Scientist: The surface our minibinder covers is a largely hydrophobic patch of helices and neighbouring loops on a DUF2384 domain-containing protein from Pseudomonadota.

The target sequence is: MTSTVKKAPSPVKLPGGGPVSASRAAAAPALVVLTDFGEMYRSTPTRRVELIRQGVRAVELKDMVRLMDTSQDRVYKVLRLSPATVNRKASRDEALSSEDSERVVGMSKLIGQVQTMVEQSGDPGGFDAAKWLAHWIEEPLPALGGACPADYMDTMEGIKLVSNVLSTMQSGAYV

The 65-residue starting binder is: MTIEELYEKAMEEAKGNPNKAFQVALFYRYYKSLEAEGDEDAEKLKEAIYRIMEKMYEKLKEENQ

Predicted starting complex, target first:
Amino acid sequence: MTSTVKKAPSPVKLPGGGPVSASRAAAAPALVVLTDFGEMYRSTPTRRVELIRQGVRAVELKDMVRLMDTSQDRVYKVLRLSPATVNRKASRDEALSSEDSERVVGMSKLIGQVQTMVEQSGDPGGFDAAKWLAHWIEEPLPALGGACPADYMDTMEGIKLVSNVLSTMQSGAYV
Amino acid sequence: MTIEELYEKAMEEAKGNPNKAFQVALFYRYYKSLEAEGDEDAEKLKEAIYRIMEKMYEKLKEENQ
């Protein structure tokens, strides 16, 4: 009664020879990846809505926070996310609610906005938009009466305000 | 010193730190945009931005020493 099940692994096409085309074209579009900040910023509102309705996977939020190189507690407070909820959903590979996902996508889009600004300004040489944004949102700004951008990012209107401030500072146009 | 002199000094200290260089440049562009406005609120904002850039410059000098 020794049933040593030998699991012969199916040959997986790991060695070369696999189809090169990489990708496929006519397939349904994949959701925007939360940590692909440039794509998040450049994508259409429809594509962002699809991700928000599906819900951002909590493990992807943890990946974004890691790329920002800042405290999880701080990012969760900035976005009004419950750490207990995020941790439970991450352990089960579940998605955040649509309401929470909307603010998380908003932060990802802000990082993408900064990354695009740097790319359009010339040589980005080692620039790290996620780390930069994590620091910049803690800076008191005169345009906000001395408040930090982080103080506004618990709402979508506040995230829009922060995006507008960033655009104003970049363009040199007072708006 | 003038804002242009402060900018040049801060950027020199920020060489090798792309994130800091971008931030110095961002505040400098904001300052320059306000020069065109001329109103009292713009003058207050320019003064506040100048002080922020001074603090960035001083911190960068400390970090480089």

How do they meet?

Colleague: Every structure and outcome here is a computed prediction, not a measurement. The binder's second helix lies across target Phe127, Trp132 and Met169, while its third rests against target Pro142. Each step is compared with the current lead, initially this starting design.

Scientist: If we change Pro18 to Ile, Phe22 to Tyr, Gln23 to Arg and Leu34 to His, should we expect the binder to improve?

Colleague: No, expect a steep decline. Originally, binder Pro18 touches target Gly126 and Phe127, binder Phe22 sits among target Met117, Val118, Phe127 and Trp132, and binder Gln23 hydrogen-bonds to that tryptophan. Binder Leu34 makes no lasting contact. The variant cannot be placed reliably, so the cause is unclear.

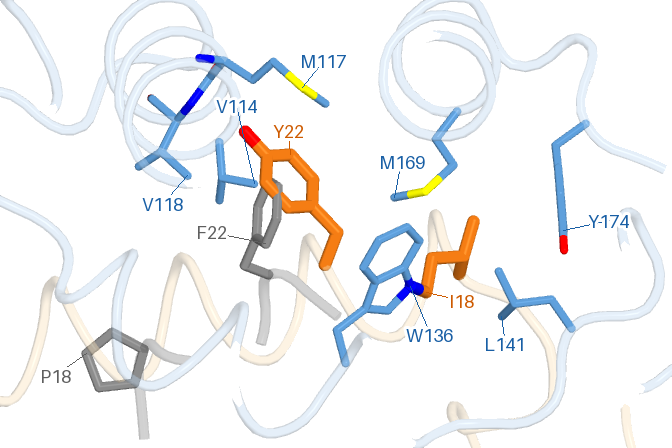
Binder Phe22 to Tyr and Pro18 to Ile, with old side chains gray, new ones orange and target residues, including Met117 and Val118, blue. These views use one predicted model apiece and draw its polar contacts as dashes; only those that persist from model to model count as bonds in the text.

Scientist: Would you expect Gln23 to Thr, Leu26 to Phe, Glu37 to Ser and Ile52 to Tyr to help the binder engage?

Colleague: Yes, they are predicted to help, and this becomes the current lead. Binder Thr23 keeps the hydrogen bond to target Trp132. Binder Phe26 retains leucine's contacts with target Trp132, Met169 and Gln170 and adds Met117 and Leu166. Binder Tyr52 stays on target Pro142 and adds a hydrogen bond to target Glu139, while position 37 remains uninvolved. We cannot credit any one change.

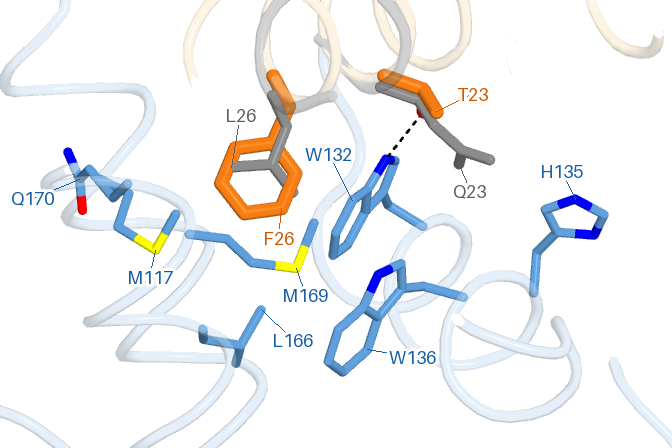
Binder Leu26 to Phe and Gln23 to Thr, with target Met117, Trp132 and Met169.

Scientist: Is a binder with Asn19 to Asp and Leu45 to Gln likely to gain or lose affinity?

Colleague: It is predicted to lose a great deal. In the current lead, binder Asn19 lies against target Phe127 and Trp132 and hydrogen-bonds to the backbone of target Asp128; binder Leu45 touches target Pro142 and Tyr174. No dependable pose emerges for the variant. Aspartate lacks asparagine's hydrogen-bond donor and glutamine is more polar than leucine, so either could be responsible.

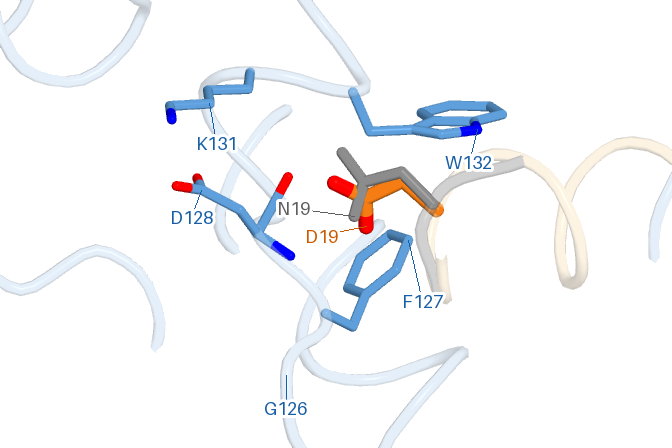
Binder Asn19 to Asp, overlaid on the earlier pose, with target Phe127, Asp128 and Trp132.

Scientist: If we return Phe26 to Leu alone, should the binder improve?

Colleague: Yes, improvement is expected, and we carry it forward. Binder Leu26 keeps target Trp132 and Met169 but gives up Met117, Leu166 and Gln170, while binder Phe22 picks up target Met117. Perhaps the smaller side chain lets the neighbouring ring settle in.

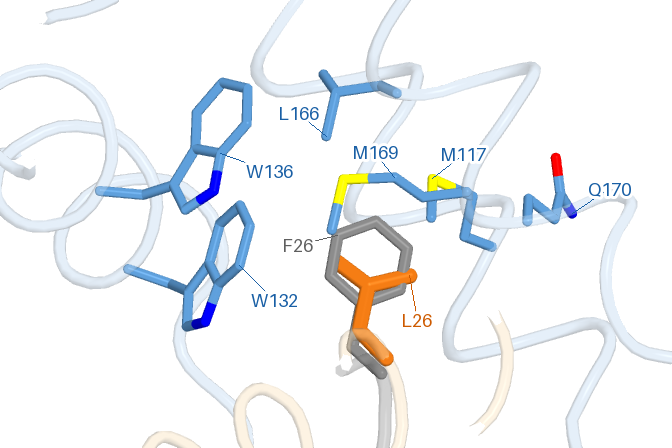
Binder Phe26 to Leu, with target Met117, Trp132 and Met169.

Scientist: Would Leu26 to Phe together with Arg29 to Phe help the binder engage?

Colleague: No, they are predicted to hinder it badly. Binder Phe26 leaves target Trp132 for Trp136, Val165 and Leu166, keeping Met169. Binder Phe29 trades arginine's hydrogen bond to the backbone of target Gln170 for packing against target Met169, Gly172 and Ala173. Binder Phe22 also loses target Met117. The previous step suggests Phe26 bears some of the cost.

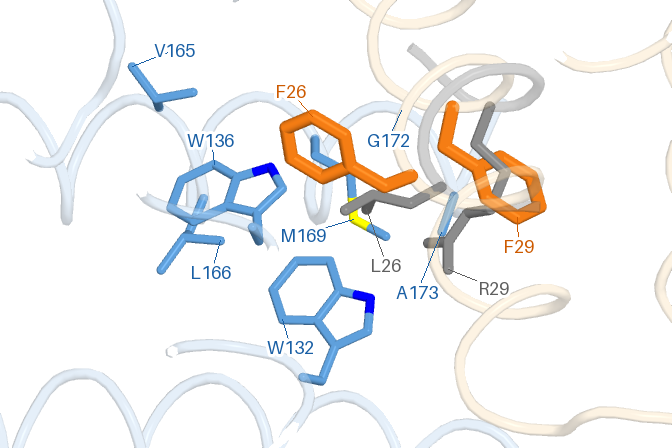
Binder Arg29 to Phe and Leu26 to Phe, with target Trp136, Met169 and Gly172.

Scientist: How do you assess affinity with binder Pro18 to Met and Asn19 to Val?

Colleague: A large loss is predicted, with no trustworthy placement. The original pair sits on the target loop from Gly126 to Asp128. Valine's side chain cannot make asparagine's hydrogen bond, and methionine lacks proline's rigidity, either of which might unsettle this end of the helix.

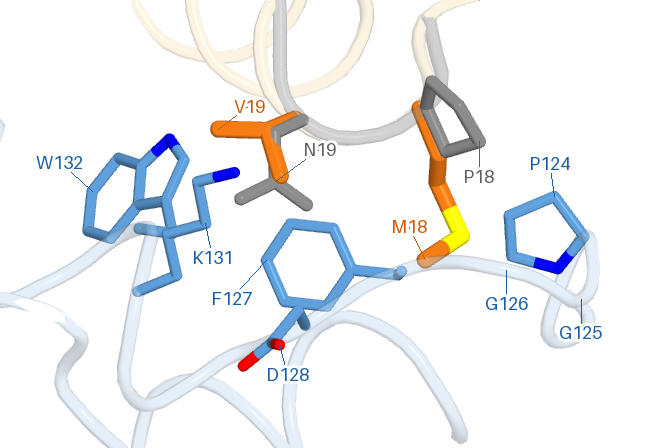
Binder Asn19 to Val and Pro18 to Met, overlaid on the earlier pose, with target Gly126, Phe127 and Asp128.

Scientist: Should we expect the binder to improve with Ser37 to Glu?

Colleague: No, expect no meaningful difference, so serine stays. Serine has no steady partner, and glutamate only grazes target Tyr174, although binder Leu26 gains contact with target Gln170. The position seems too peripheral to matter much.

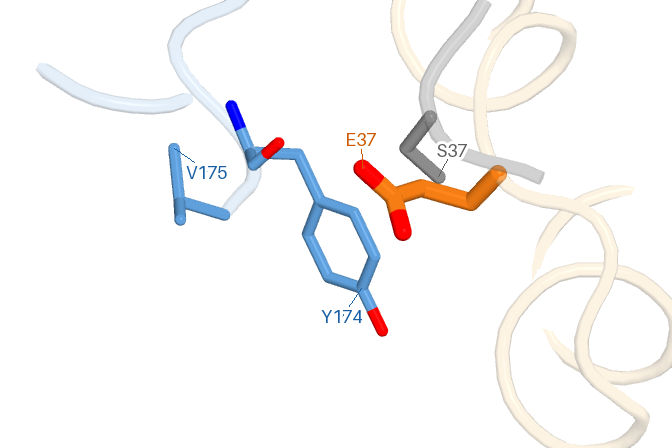
Binder Ser37 to Glu, with target Tyr174 and Val175.

Scientist: Would Ala48 to Ser help the binder engage?

Colleague: No, predicted engagement seems unaffected, and we keep alanine. Both residues rest against target Pro142, so there appears to be room for a hydroxyl but no reward for it.

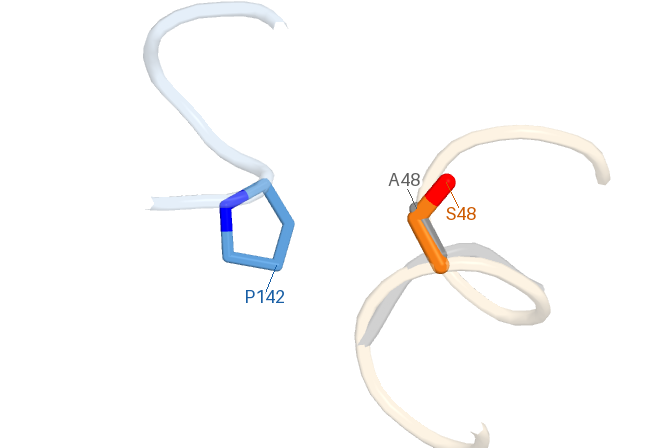
Binder Ala48 to Ser, with target Pro142.

Scientist: Is affinity likely to rise or fall with binder Asn19 to Lys and Ala48 to Val?

Colleague: It is expected to fall sharply, and the pose becomes uncertain. Lysine may be too long to reproduce asparagine's bond to the backbone of target Asp128, or valine may crowd target Pro142 where alanine fits.

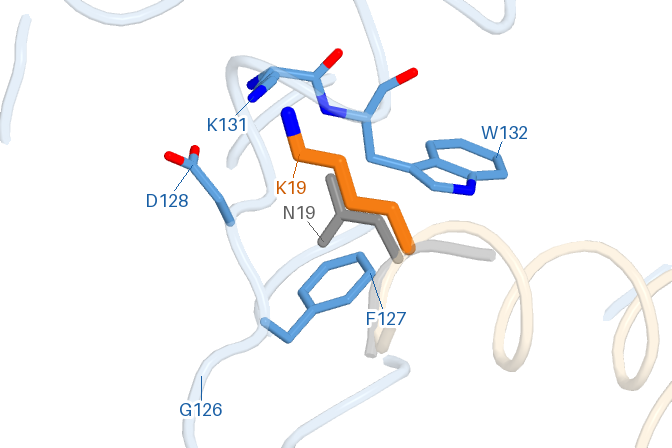
Binder Asn19 to Lys, overlaid on the earlier pose, with target Asp128, Lys131 and Trp132.

Scientist: If we introduce Phe22 to Ser, Thr23 to Ile, Leu26 to His and Ser33 to Arg, should the binder improve?

Colleague: No, expect a major decline and a different pose. Binder Ser22 merely brushes target Trp136 and Leu141, away from phenylalanine's hydrophobic site. Binder Ile23 swaps the hydrogen bond to target Trp132 for packing around target Trp136 and Met169. Binder His26 leaves target Met169 and bonds to the backbone of target Trp136, while binder position 33 moves from target Gly172 to skim His135. Losing the hydrophobic side chains at 22 and 26 plausibly lets the helix shift.

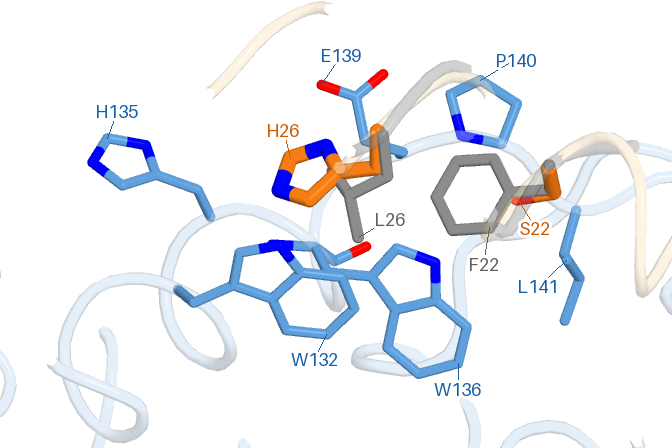
Binder Leu26 to His and Phe22 to Ser, with the old binder overlaid on the new pose beside target Trp132, His135 and Trp136.

Scientist: Would you expect Leu26 to Tyr alone to help the binder?

Colleague: No, it is predicted to hinder engagement. Tyrosine keeps target Met169, reaches Met117 and hydrogen-bonds to the backbone of Val165, but loses leucine's contact with Trp132. As with phenylalanine, a ring seems to fit this site less well.

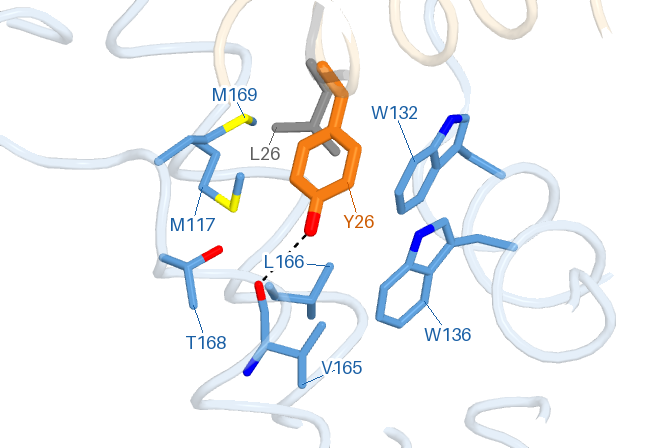
Binder Leu26 to Tyr, with target Met117, Trp132, Val165 and Met169.

Scientist: Does the binder stand to gain or lose affinity with Asn19 to Met and Val24 to Ala?

Colleague: The prediction is a heavy loss. Binder Met19 touches target Phe127, Asp128, Lys131 and Trp132, but asparagine's backbone hydrogen bond is gone. Packing may be a poor substitute for it. Neither residue at binder position 24 holds a target contact, though alanine could affect the binder's own fold.

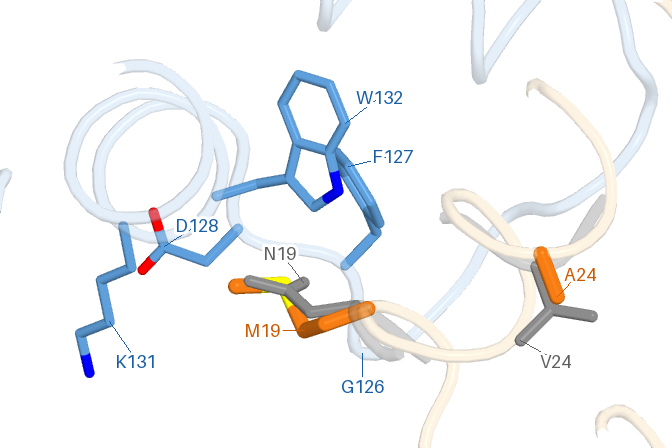
Binder Asn19 to Met and Val24 to Ala, with target Phe127, Asp128, Lys131 and Trp132.

Scientist: Should we expect improvement from binder Asn19 to Asp, Leu26 to Phe, Tyr30 to Leu and Ile49 to Leu?

Colleague: No, expect a severe decline. In the current lead, binder Tyr30 covers target Ala143, Thr168 and Met169, and binder Ile49 meets target Pro142. The variant has no reliable pose to compare. Removing the donor at 19 and restoring the ring at 26 are plausible causes, but neither is isolated here.

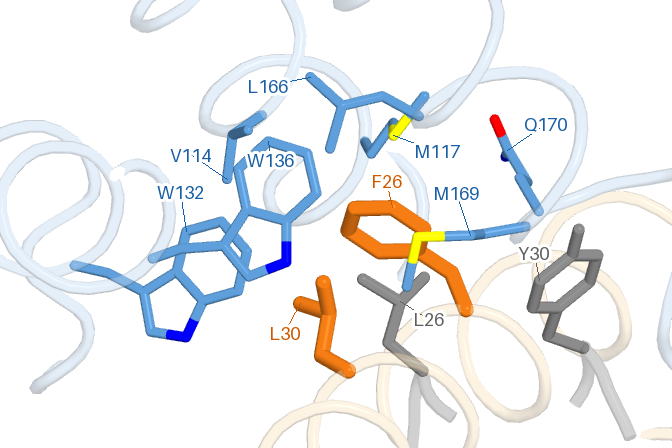
Binder Leu26 to Phe and Tyr30 to Leu, with target Trp132, Leu166 and Met169.

Scientist: Would Phe27 to Tyr and Tyr52 to Ile help the binder engage?

Colleague: Yes, they are expected to help, and both enter the current lead. Binder Phe27 touches target Leu141 and Met169; tyrosine keeps Met169 and instead leans on and hydrogen-bonds to target Trp136. Binder Ile52 stays on target Pro142 but forfeits the bond to Glu139. Binder Arg29 also loses its bond to target Gln170, and binder Tyr30 loses target Ala143 and Thr168. The new tryptophan interaction may outweigh all this, though the changes are not separated.

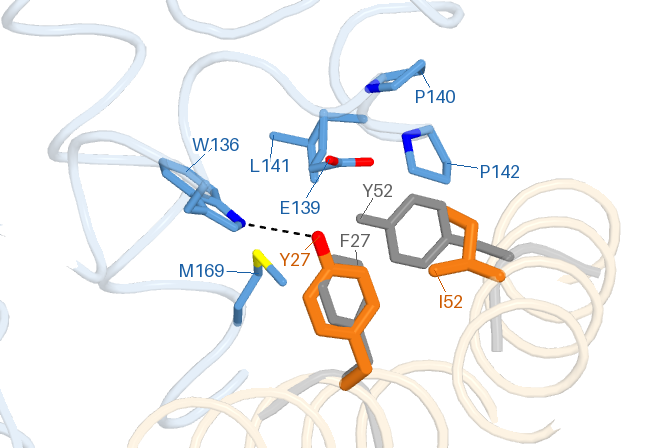
Binder Phe27 to Tyr and Tyr52 to Ile, with target Trp136, Glu139, Pro142 and Met169.

Scientist: Is a binder with Leu26 to Phe, Tyr27 to Phe, Tyr30 to Leu and Ala48 to Ser likely to gain or lose affinity?

Colleague: It is predicted to lose substantially, and its placement is unresolved. Binder positions 26, 27 and 30 all meet target Met169 beforehand, and phenylalanine at 27 lacks the hydroxyl for bonding to target Trp136. These are likelier causes than binder Ser48, which is neutral alone in an earlier step.

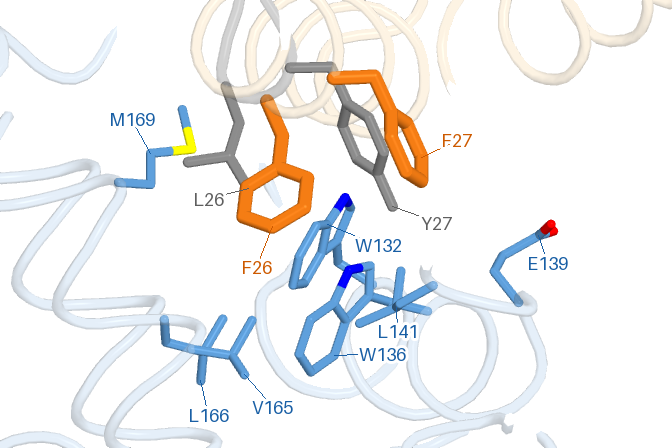
Binder Leu26 to Phe and Tyr27 to Phe, with target Trp132, Trp136 and Met169.

Scientist: If we introduce Phe22 to Val and Ile49 to Lys, should the binder improve?

Colleague: No, expect a large decline, without a credible pose. Valine is probably too short to span phenylalanine's site between target Met117 and Trp132, and lysine brings a charge where isoleucine meets target Pro142.

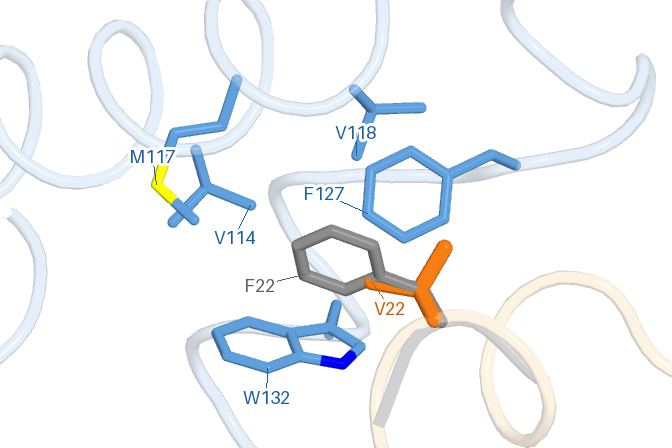
Binder Phe22 to Val, with target Met117, Val118, Phe127 and Trp132.

Scientist: Would Pro18 to Ala with Ile49 to Lys help the binder engage?

Colleague: No, modelled engagement is much poorer. Binder Ala18 preserves proline's contacts with target Gly126 and Phe127, but binder Lys49 scarcely reaches target Pro142, and binder Leu26 loses target Gln170. That points toward lysine, although proline's rigidity could matter in ways contacts do not reveal.

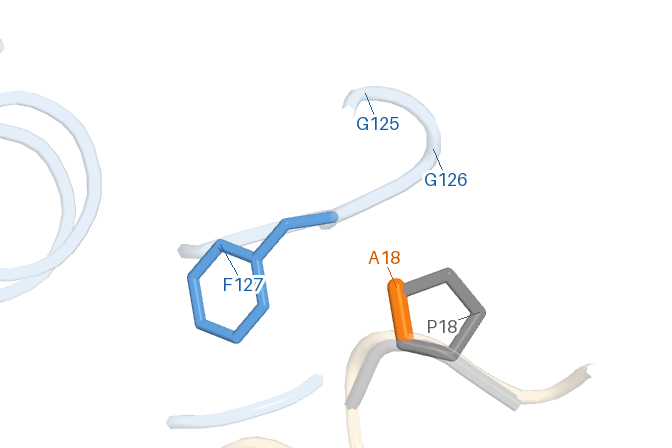
Binder Pro18 to Ala, with target Gly125, Gly126 and Phe127.

Scientist: Which design ranks highest overall?

Colleague: The one that differs from the start by Gln23 to Thr, Phe27 to Tyr and Glu37 to Ser. It ranks far above the start, and its interface is confidently predicted.

Its sequence is: MTIEELYEKAMEEAKGNPNKAFTVALYYRYYKSLEASGDEDAEKLKEAIYRIMEKMYEKLKEENQ

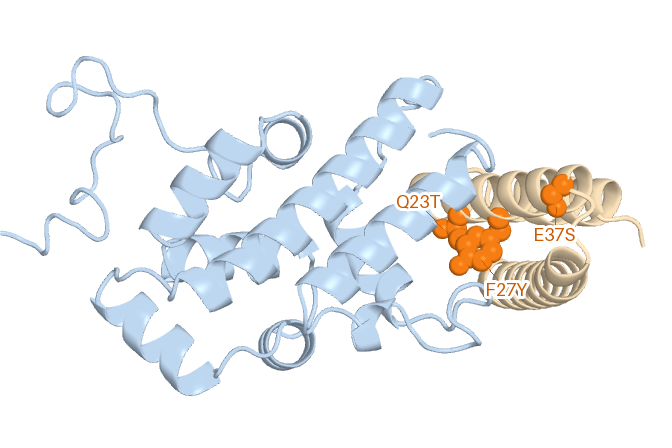
The whole final complex, with the target pale blue, the binder pale orange and side chains that differ from the start as orange spheres.

Scientist: So what does this target want from a binder?

Colleague: The predictions favor a hydrophobic helix face with well-placed hydrogen bonds. Binder Phe22 fills the site formed by target Met117, Val118, Phe127 and Trp132, while binder Leu26, Tyr27 and Tyr30 gather around target Met169. The hydrogen bonds join binder Asn19 to the backbone of target Asp128, binder Thr23 to target Trp132, and binder Tyr27 to target Trp136. Binder Pro18 meets the target loop at Gly126, and the binder's nonpolar Leu45, Ala48, Ile49 and Ile52 surround target Pro142.

The binder tolerates serine or glutamate at 37, and alanine or serine at 48. The clearest thing to avoid is an aromatic ring at 26, where leucine does better despite touching less. The predictions also disfavor replacing binder Pro18, Asn19, Phe22 or Tyr30, or putting glutamine at 45 or lysine at 49, though that evidence comes only from combined changes.